# Tuning an antibody Fv against ribosome-binding factor A

The starting design is an antibody Fv that sits across helices and an adjoining loop of ribosome-binding factor A from *Wolinella succinogenes*. All structures and outcomes here are computed rather than measured, and may be mistaken.

Target sequence: MKEKSVKLQRTESLLKEVIPEALSTLSDTRLNSLGVVEVDCSKGKYHAEVYLDAPFATPEEKREILRQLRLAEGTIRDHCLSATGWFKCPRFHFNFDDSTDKANRLDAIFEQLKKERES

Starting design: VH: QVQLQQSGPRLVRPSQTLSLTCAISGDSVSNTKYAWSWIRQSPSRGLEWLGRTRYNDKWRNYYAVSVKSRITVNPDTSRNQFTLQLNSVTPEDTALYYCARIEPLDLAEYYFDYWGQGTLVTVSS VL: QSALTQPASVSGSPGQSITISCTGTSSDVGGLEDVSWYQQHPDKAPKVLLYDVTKRPSGVSSRFSGSKSGNTASLTISGLQAEDQADYHCSSYVYKLGAVFGGGTKLTVL

Binder residues are marked HC (heavy chain) or LC (light chain), and unmarked residues belong to the target. Numbering is sequential along each chain and follows no antibody scheme.

HC R52, R54, I102, P104 and Y110 surround the target's F87, while HC L107, HC A108 and LC Y93 meet neighbouring W86. Salt bridges to K7, E17, E21, K45 and D78 flank this aromatic centre.

## Trial 1: HC L107M and LC Y95R

HC L107, which touches Y46, W86, K88 and P90, becomes methionine. LC Y95, lying against L14, E17 and T84, becomes arginine. Predicted affinity is about the same, so the starting design remains the current lead. Flexible methionine reaches T11 and K45 but leaves K88, and arginine keeps only L14. The gains and losses may cancel.

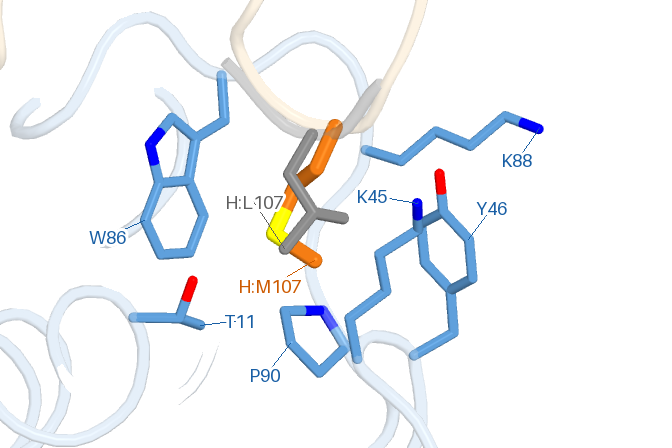
HC L107M among T11, K45, Y46, W86, K88 and P90, with the old side chain gray, the new one orange and target residues blue. Each close-up shows one of several predicted models, with close polar atoms joined by dashes; a bond that most other predictions lack is treated as absent in the text.

## Trial 2: LC E33F and LC Y95N

Phenylalanine replaces LC E33, a CDR-L1 residue touching V6 and K7, and asparagine replaces LC Y95 beside L14, E17 and T84. The variant matches the current lead in silico and is set aside. The new ring meets R10, while the shorter asparagine retains only L14, suggesting a tolerant part of the interface.

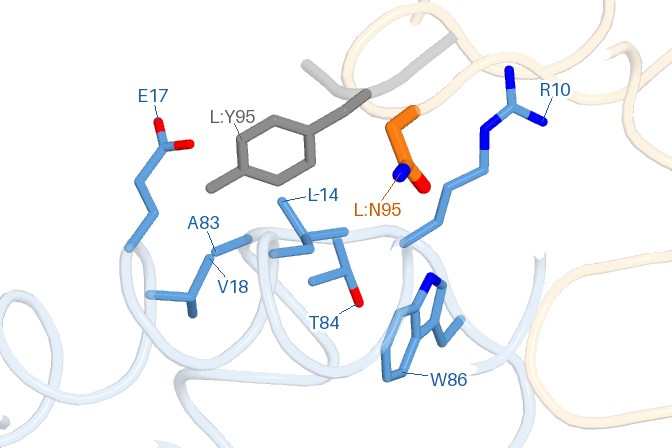
LC Y95N with nearby L14, E17, V18 and T84.

## Trial 3: HC P104I and HC L107I

In CDR-H3, isoleucine replaces both HC P104, against F87, and HC L107, against Y46, W86, K88 and P90. The modelled interface improves, and this variant becomes the current lead. Both side chains keep the same partners, and a backbone hydrogen bond to K88 disappears, so the contacts do not explain the gain. A snugger fit is possible, but neither substitution can be credited alone.

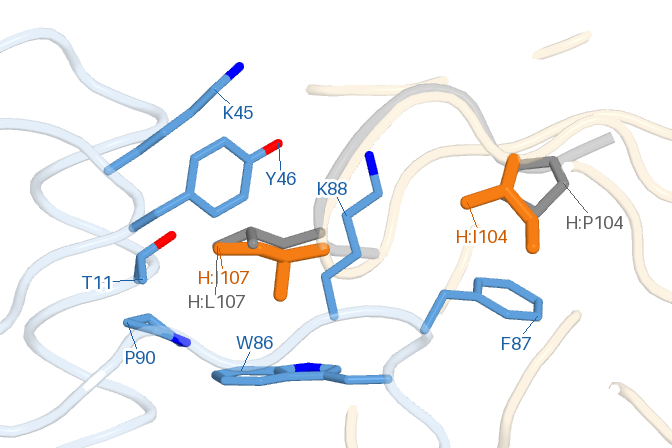
HC P104I and HC L107I with Y46, W86, F87, K88 and P90.

## Trial 4: LC E33Y

LC E33, now resting against K7, becomes tyrosine. Predicted affinity holds steady, and the glutamate stays. The ring contacts V6 and R10 instead, while CDR-H3 loses contacts with Y46, apparently an even exchange.

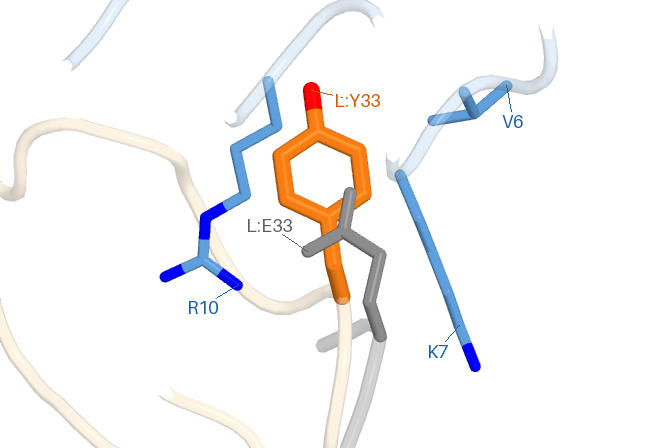
LC E33Y beside V6, K7 and R10.

## Trial 5: HC R52T and HC D106W

HC R52, which touches F87 and hydrogen-bonds to the G85 backbone, becomes threonine. HC D106, which forms a salt bridge with K45 and a hydrogen bond with Y46, becomes tryptophan. The pair is predicted to bind far more weakly and is dropped.

Threonine still touches F87, but those polar bonds vanish. Tryptophan spreads over K45, Y46, K88 and P90, while HC I107 loses Y46 and K88. The missing backbone anchor, crowding by the indole, or both could be responsible.

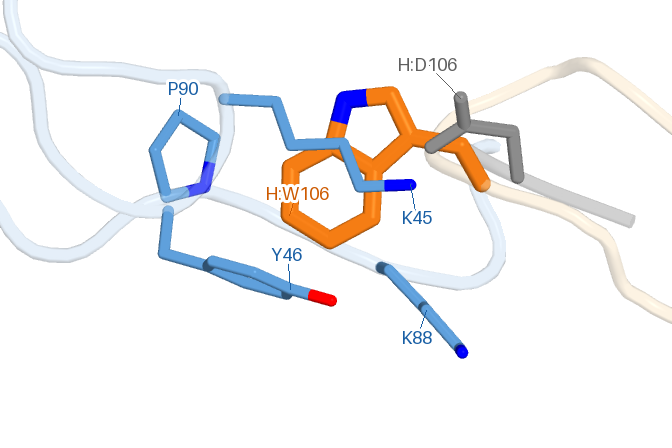
HC D106W with K45, Y46, K88 and P90.

## Trial 6: HC R54F

HC R54 in CDR-H2 lies against F87 and hydrogen-bonds to its backbone. With phenylalanine here, the design slightly outperforms the current lead in silico and replaces it. The ring maintains contact with F87, and HC N56 takes over the backbone bond. Pairing two aromatic side chains probably helps at little polar cost.

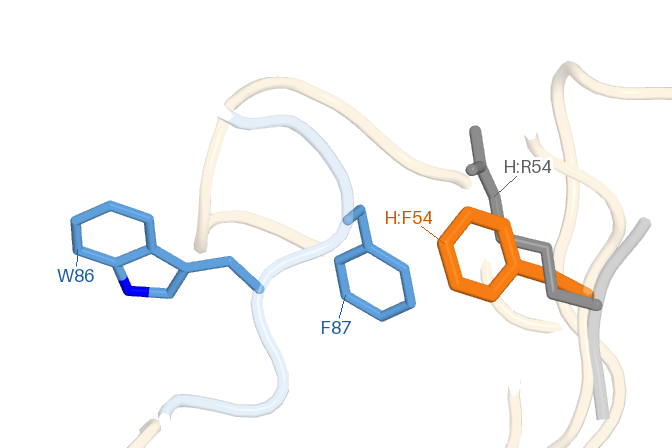
HC R54F beside W86 and F87.

## Trial 7: LC E33Y

Tyrosine again replaces LC E33 next to K7, this time with HC F54 present. The modelled interface is comparable, and the current lead stands. Tyrosine reaches R10 and L14, but LC Y95 loses T84 and LC K96 loses its salt bridge to E17. An aromatic residue here seems only to redistribute contacts.

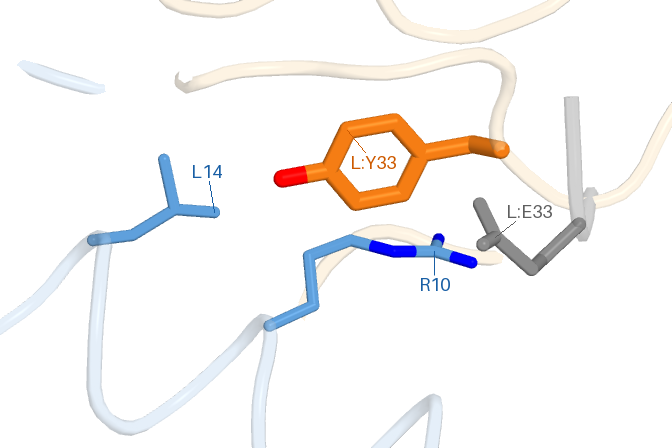
LC E33Y near R10 and L14, with the old binder laid onto the new pose.

## Trial 8: HC D106Q

HC D106, the partner of K45 and Y46, becomes neutral glutamine. Predicted affinity hardly moves, and aspartate is retained. Glutamine only grazes its surroundings, without the salt bridge or hydrogen bond. Those bonds therefore look dispensable, perhaps because they scarcely repay the cost of stripping water from charged groups.

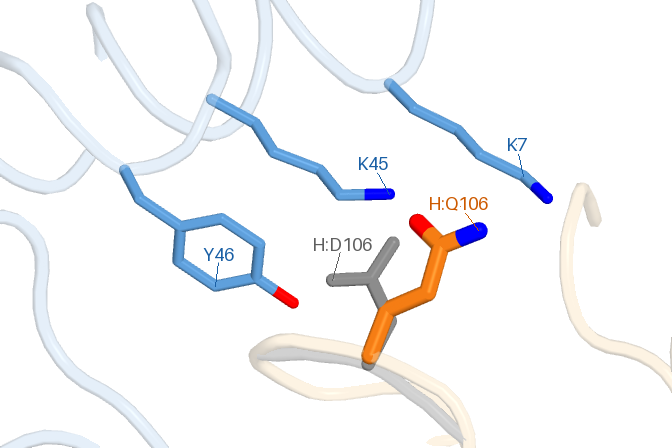
HC D106Q with K7, K45 and Y46.

## Trial 9: HC K58R and HC E109Y

HC K58, salt-bridged to D78, becomes arginine, and HC E109, salt-bridged to K7, becomes tyrosine. The variant is predicted to bind about as tightly as the current lead and is not kept. Arginine merely brushes D78 and S82, while tyrosine lies along K7 without pairing charges. Neither bridge appears essential.

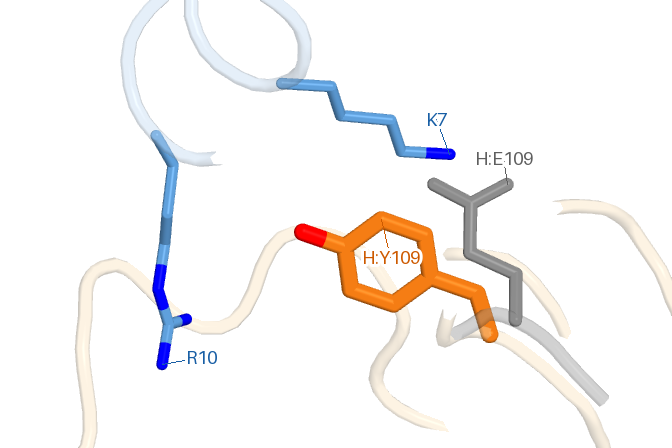
HC E109Y beside K7 and R10.

## Trial 10: HC D106V and HC E109Y

Valine replaces HC D106, bonded to K45 and Y46, and tyrosine replaces HC E109, paired with K7. Predicted affinity decreases, so the current lead stays. Both new residues touch the old partners without the polar bonds, and HC I107 loses K88. Each acid has been replaced before without penalty. Losing both may be too much near these lysines, or branched valine may suit the loop poorly.

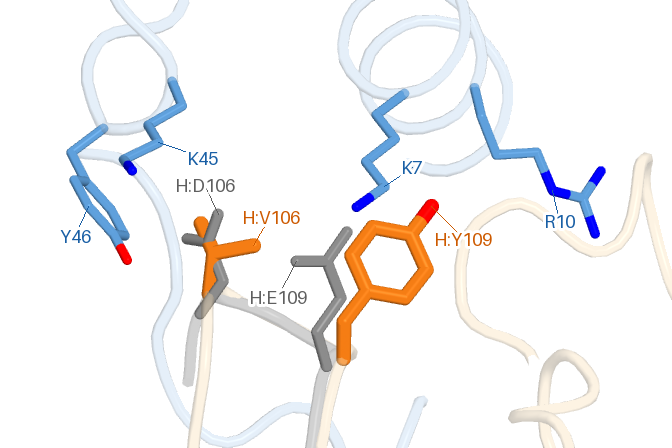
HC D106V and HC E109Y with K7, R10, K45 and Y46.

## Trial 11: HC I104L and LC V29T

HC I104, against F87, becomes leucine, and LC V29, at the fringe of R10, becomes threonine. This variant underperforms in silico and is discarded. Contacts at both sites look unchanged and offer little explanation. LC K96 loses its bridge to E17, but that also happens in neutral trials. Side-chain shape may matter at either position.

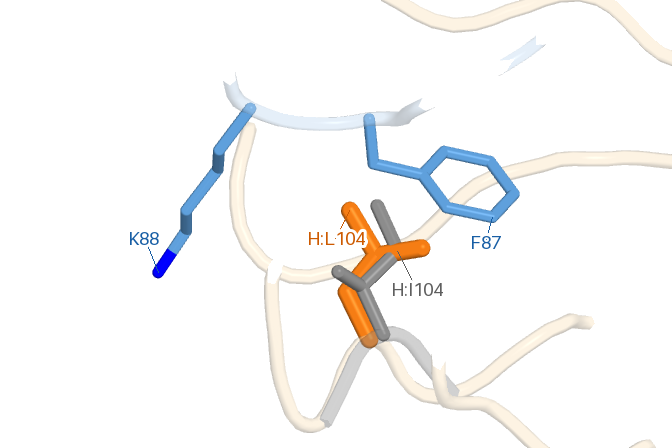
HC I104L beside F87 and K88.

## Trial 12: HC F54I

HC F54, whose ring rests on F87, becomes isoleucine. The modelled interface deteriorates, and phenylalanine stays. Isoleucine hardly reaches F87, HC N56 loses its backbone bond, and HC D57 approaches the like-charged D78. Hydrophobicity alone seems insufficient here without the ring's reach and flat face.

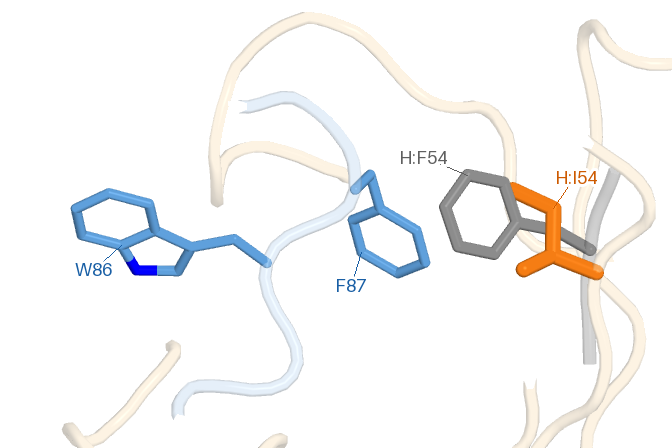
HC F54I with W86 and F87.

## Trial 13: HC A108Y and HC E109Y

Tyrosines replace HC A108, which touches W86, and HC E109, which pairs with K7. Predicted affinity increases slightly, making this the current lead. HC Y108 spans W86 and L14, and HC Y109 stays against K7, although the salt bridges to K7 and E17 are lost. Covering more nonpolar surface plausibly outweighs those losses.

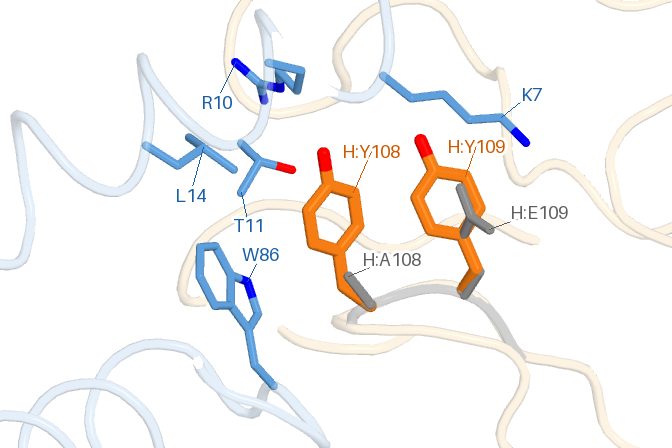
HC A108Y and HC E109Y with K7, R10, T11, L14 and W86.

## Trial 14: HC F54R and HC Y108A

HC F54, on F87, and HC Y108, on L14 and W86, return to arginine and alanine. The variant is predicted to bind more weakly, so both rings are retained. Arginine reclaims the F87 backbone bond from HC N56, and alanine touches W86 but not L14. Reduced aromatic packing is a likely cause, though the two effects cannot be separated.

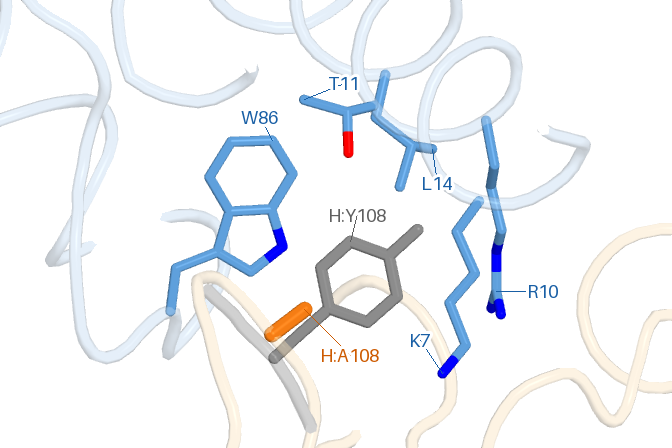
HC Y108A with K7, R10, T11, L14 and W86.

## Trial 15: HC Y109E

HC Y109, lying along K7, returns to glutamate. The design performs about equally in silico, and the current lead keeps its tyrosine. Salt bridges from HC E109 and LC D52 to K7 reappear without evident benefit. Since either residue serves here, the gain in trial 13 probably comes from HC A108Y.

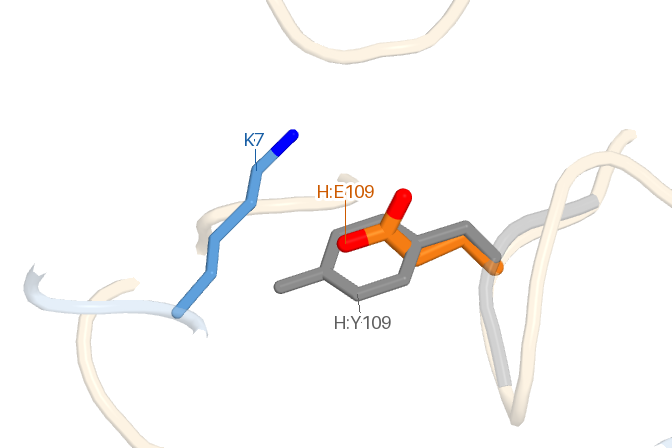
HC Y109E beside K7.

## Trial 16: HC F54L and LC Y93W

Leucine replaces HC F54 against F87, and tryptophan replaces LC Y93, which touches and hydrogen-bonds to T84 and W86. Predicted affinity decreases, and neither substitution is kept. Leucine still meets F87, but the HC N56 bond disappears. Tryptophan keeps the T84 backbone bond yet shifts onto G85 and F87, while HC R52 loses contact with F87. Either substitution could disturb the fit around this loop.

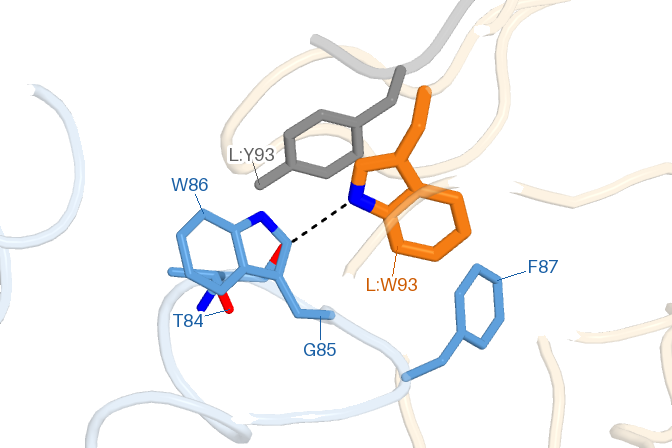
LC Y93W with T84, G85, W86 and F87.

## Trial 17: LC G30D

LC G30, in marginal contact with R10, becomes aspartate. The modelled interface is no better or worse, so glycine stays. The new residue hydrogen-bonds to R10 through its own backbone as LC D28 loses the equivalent bond. The added charge forms no salt bridge, which may explain the lack of effect.

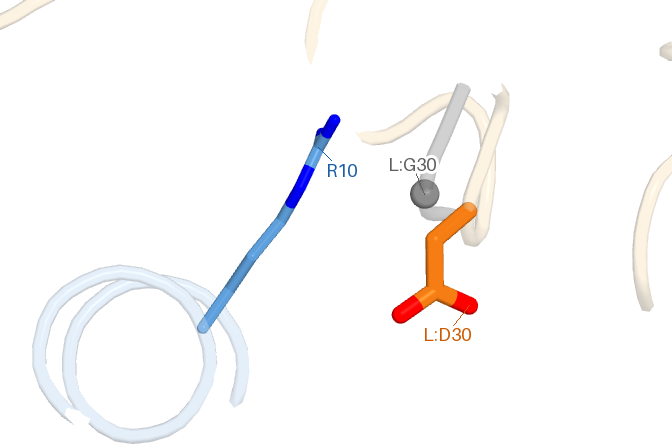
LC G30D beside R10.

## The final design

The best design is the one from trial 13, carrying HC R54F, P104I, L107I, A108Y and E109Y with an unchanged LC. Its interface is modelled with confidence, and it is predicted to bind far more tightly than the starting design.

Final sequence: VH: QVQLQQSGPRLVRPSQTLSLTCAISGDSVSNTKYAWSWIRQSPSRGLEWLGRTFYNDKWRNYYAVSVKSRITVNPDTSRNQFTLQLNSVTPEDTALYYCARIEILDIYYYYFDYWGQGTLVTVSS VL: QSALTQPASVSGSPGQSITISCTGTSSDVGGLEDVSWYQQHPDKAPKVLLYDVTKRPSGVSSRFSGSKSGNTASLTISGLQAEDQADYHCSSYVYKLGAVFGGGTKLTVL

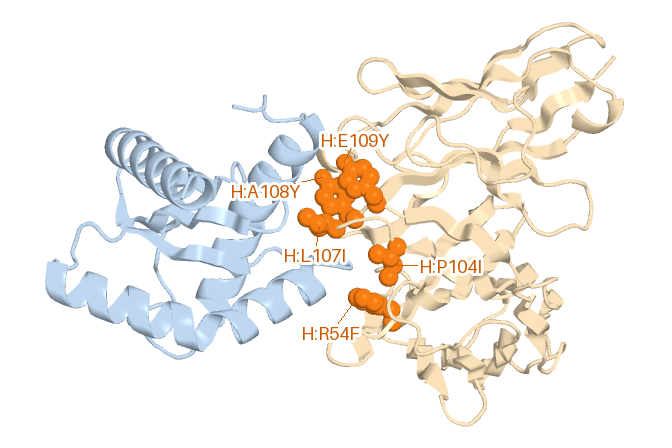
The final complex, with the target pale blue, the binder pale orange and side chains that differ from the start as orange spheres.

## What this target wants from a binder

The predictions favor close nonpolar packing around F87 and W86. That means phenylalanine at HC 54, isoleucines at HC 104 and 107 (introduced together), and a tyrosine at HC 108 that extends to L14. HC I102 and HC Y110 also line the F87 site, though neither is varied. HC R52, HC N56, HC Y62 and LC Y93 supply hydrogen bonds to the target backbone between A83 and F87.

The flanks are more permissive. Individual salt bridges appear expendable, HC 109 accepts glutamate or tyrosine, and aromatic residues at LC 33 bring no predicted gain.

The clearest thing to avoid is trading the HC 54 ring for isoleucine. The predictions also disfavor several pairs whose blame remains unassigned: HC R52T with HC D106W above all, then HC D106V with HC E109Y, HC I104L with LC V29T, and HC F54L with LC Y93W. Around the target's aromatic loop, shape appears to matter as much as hydrophobicity.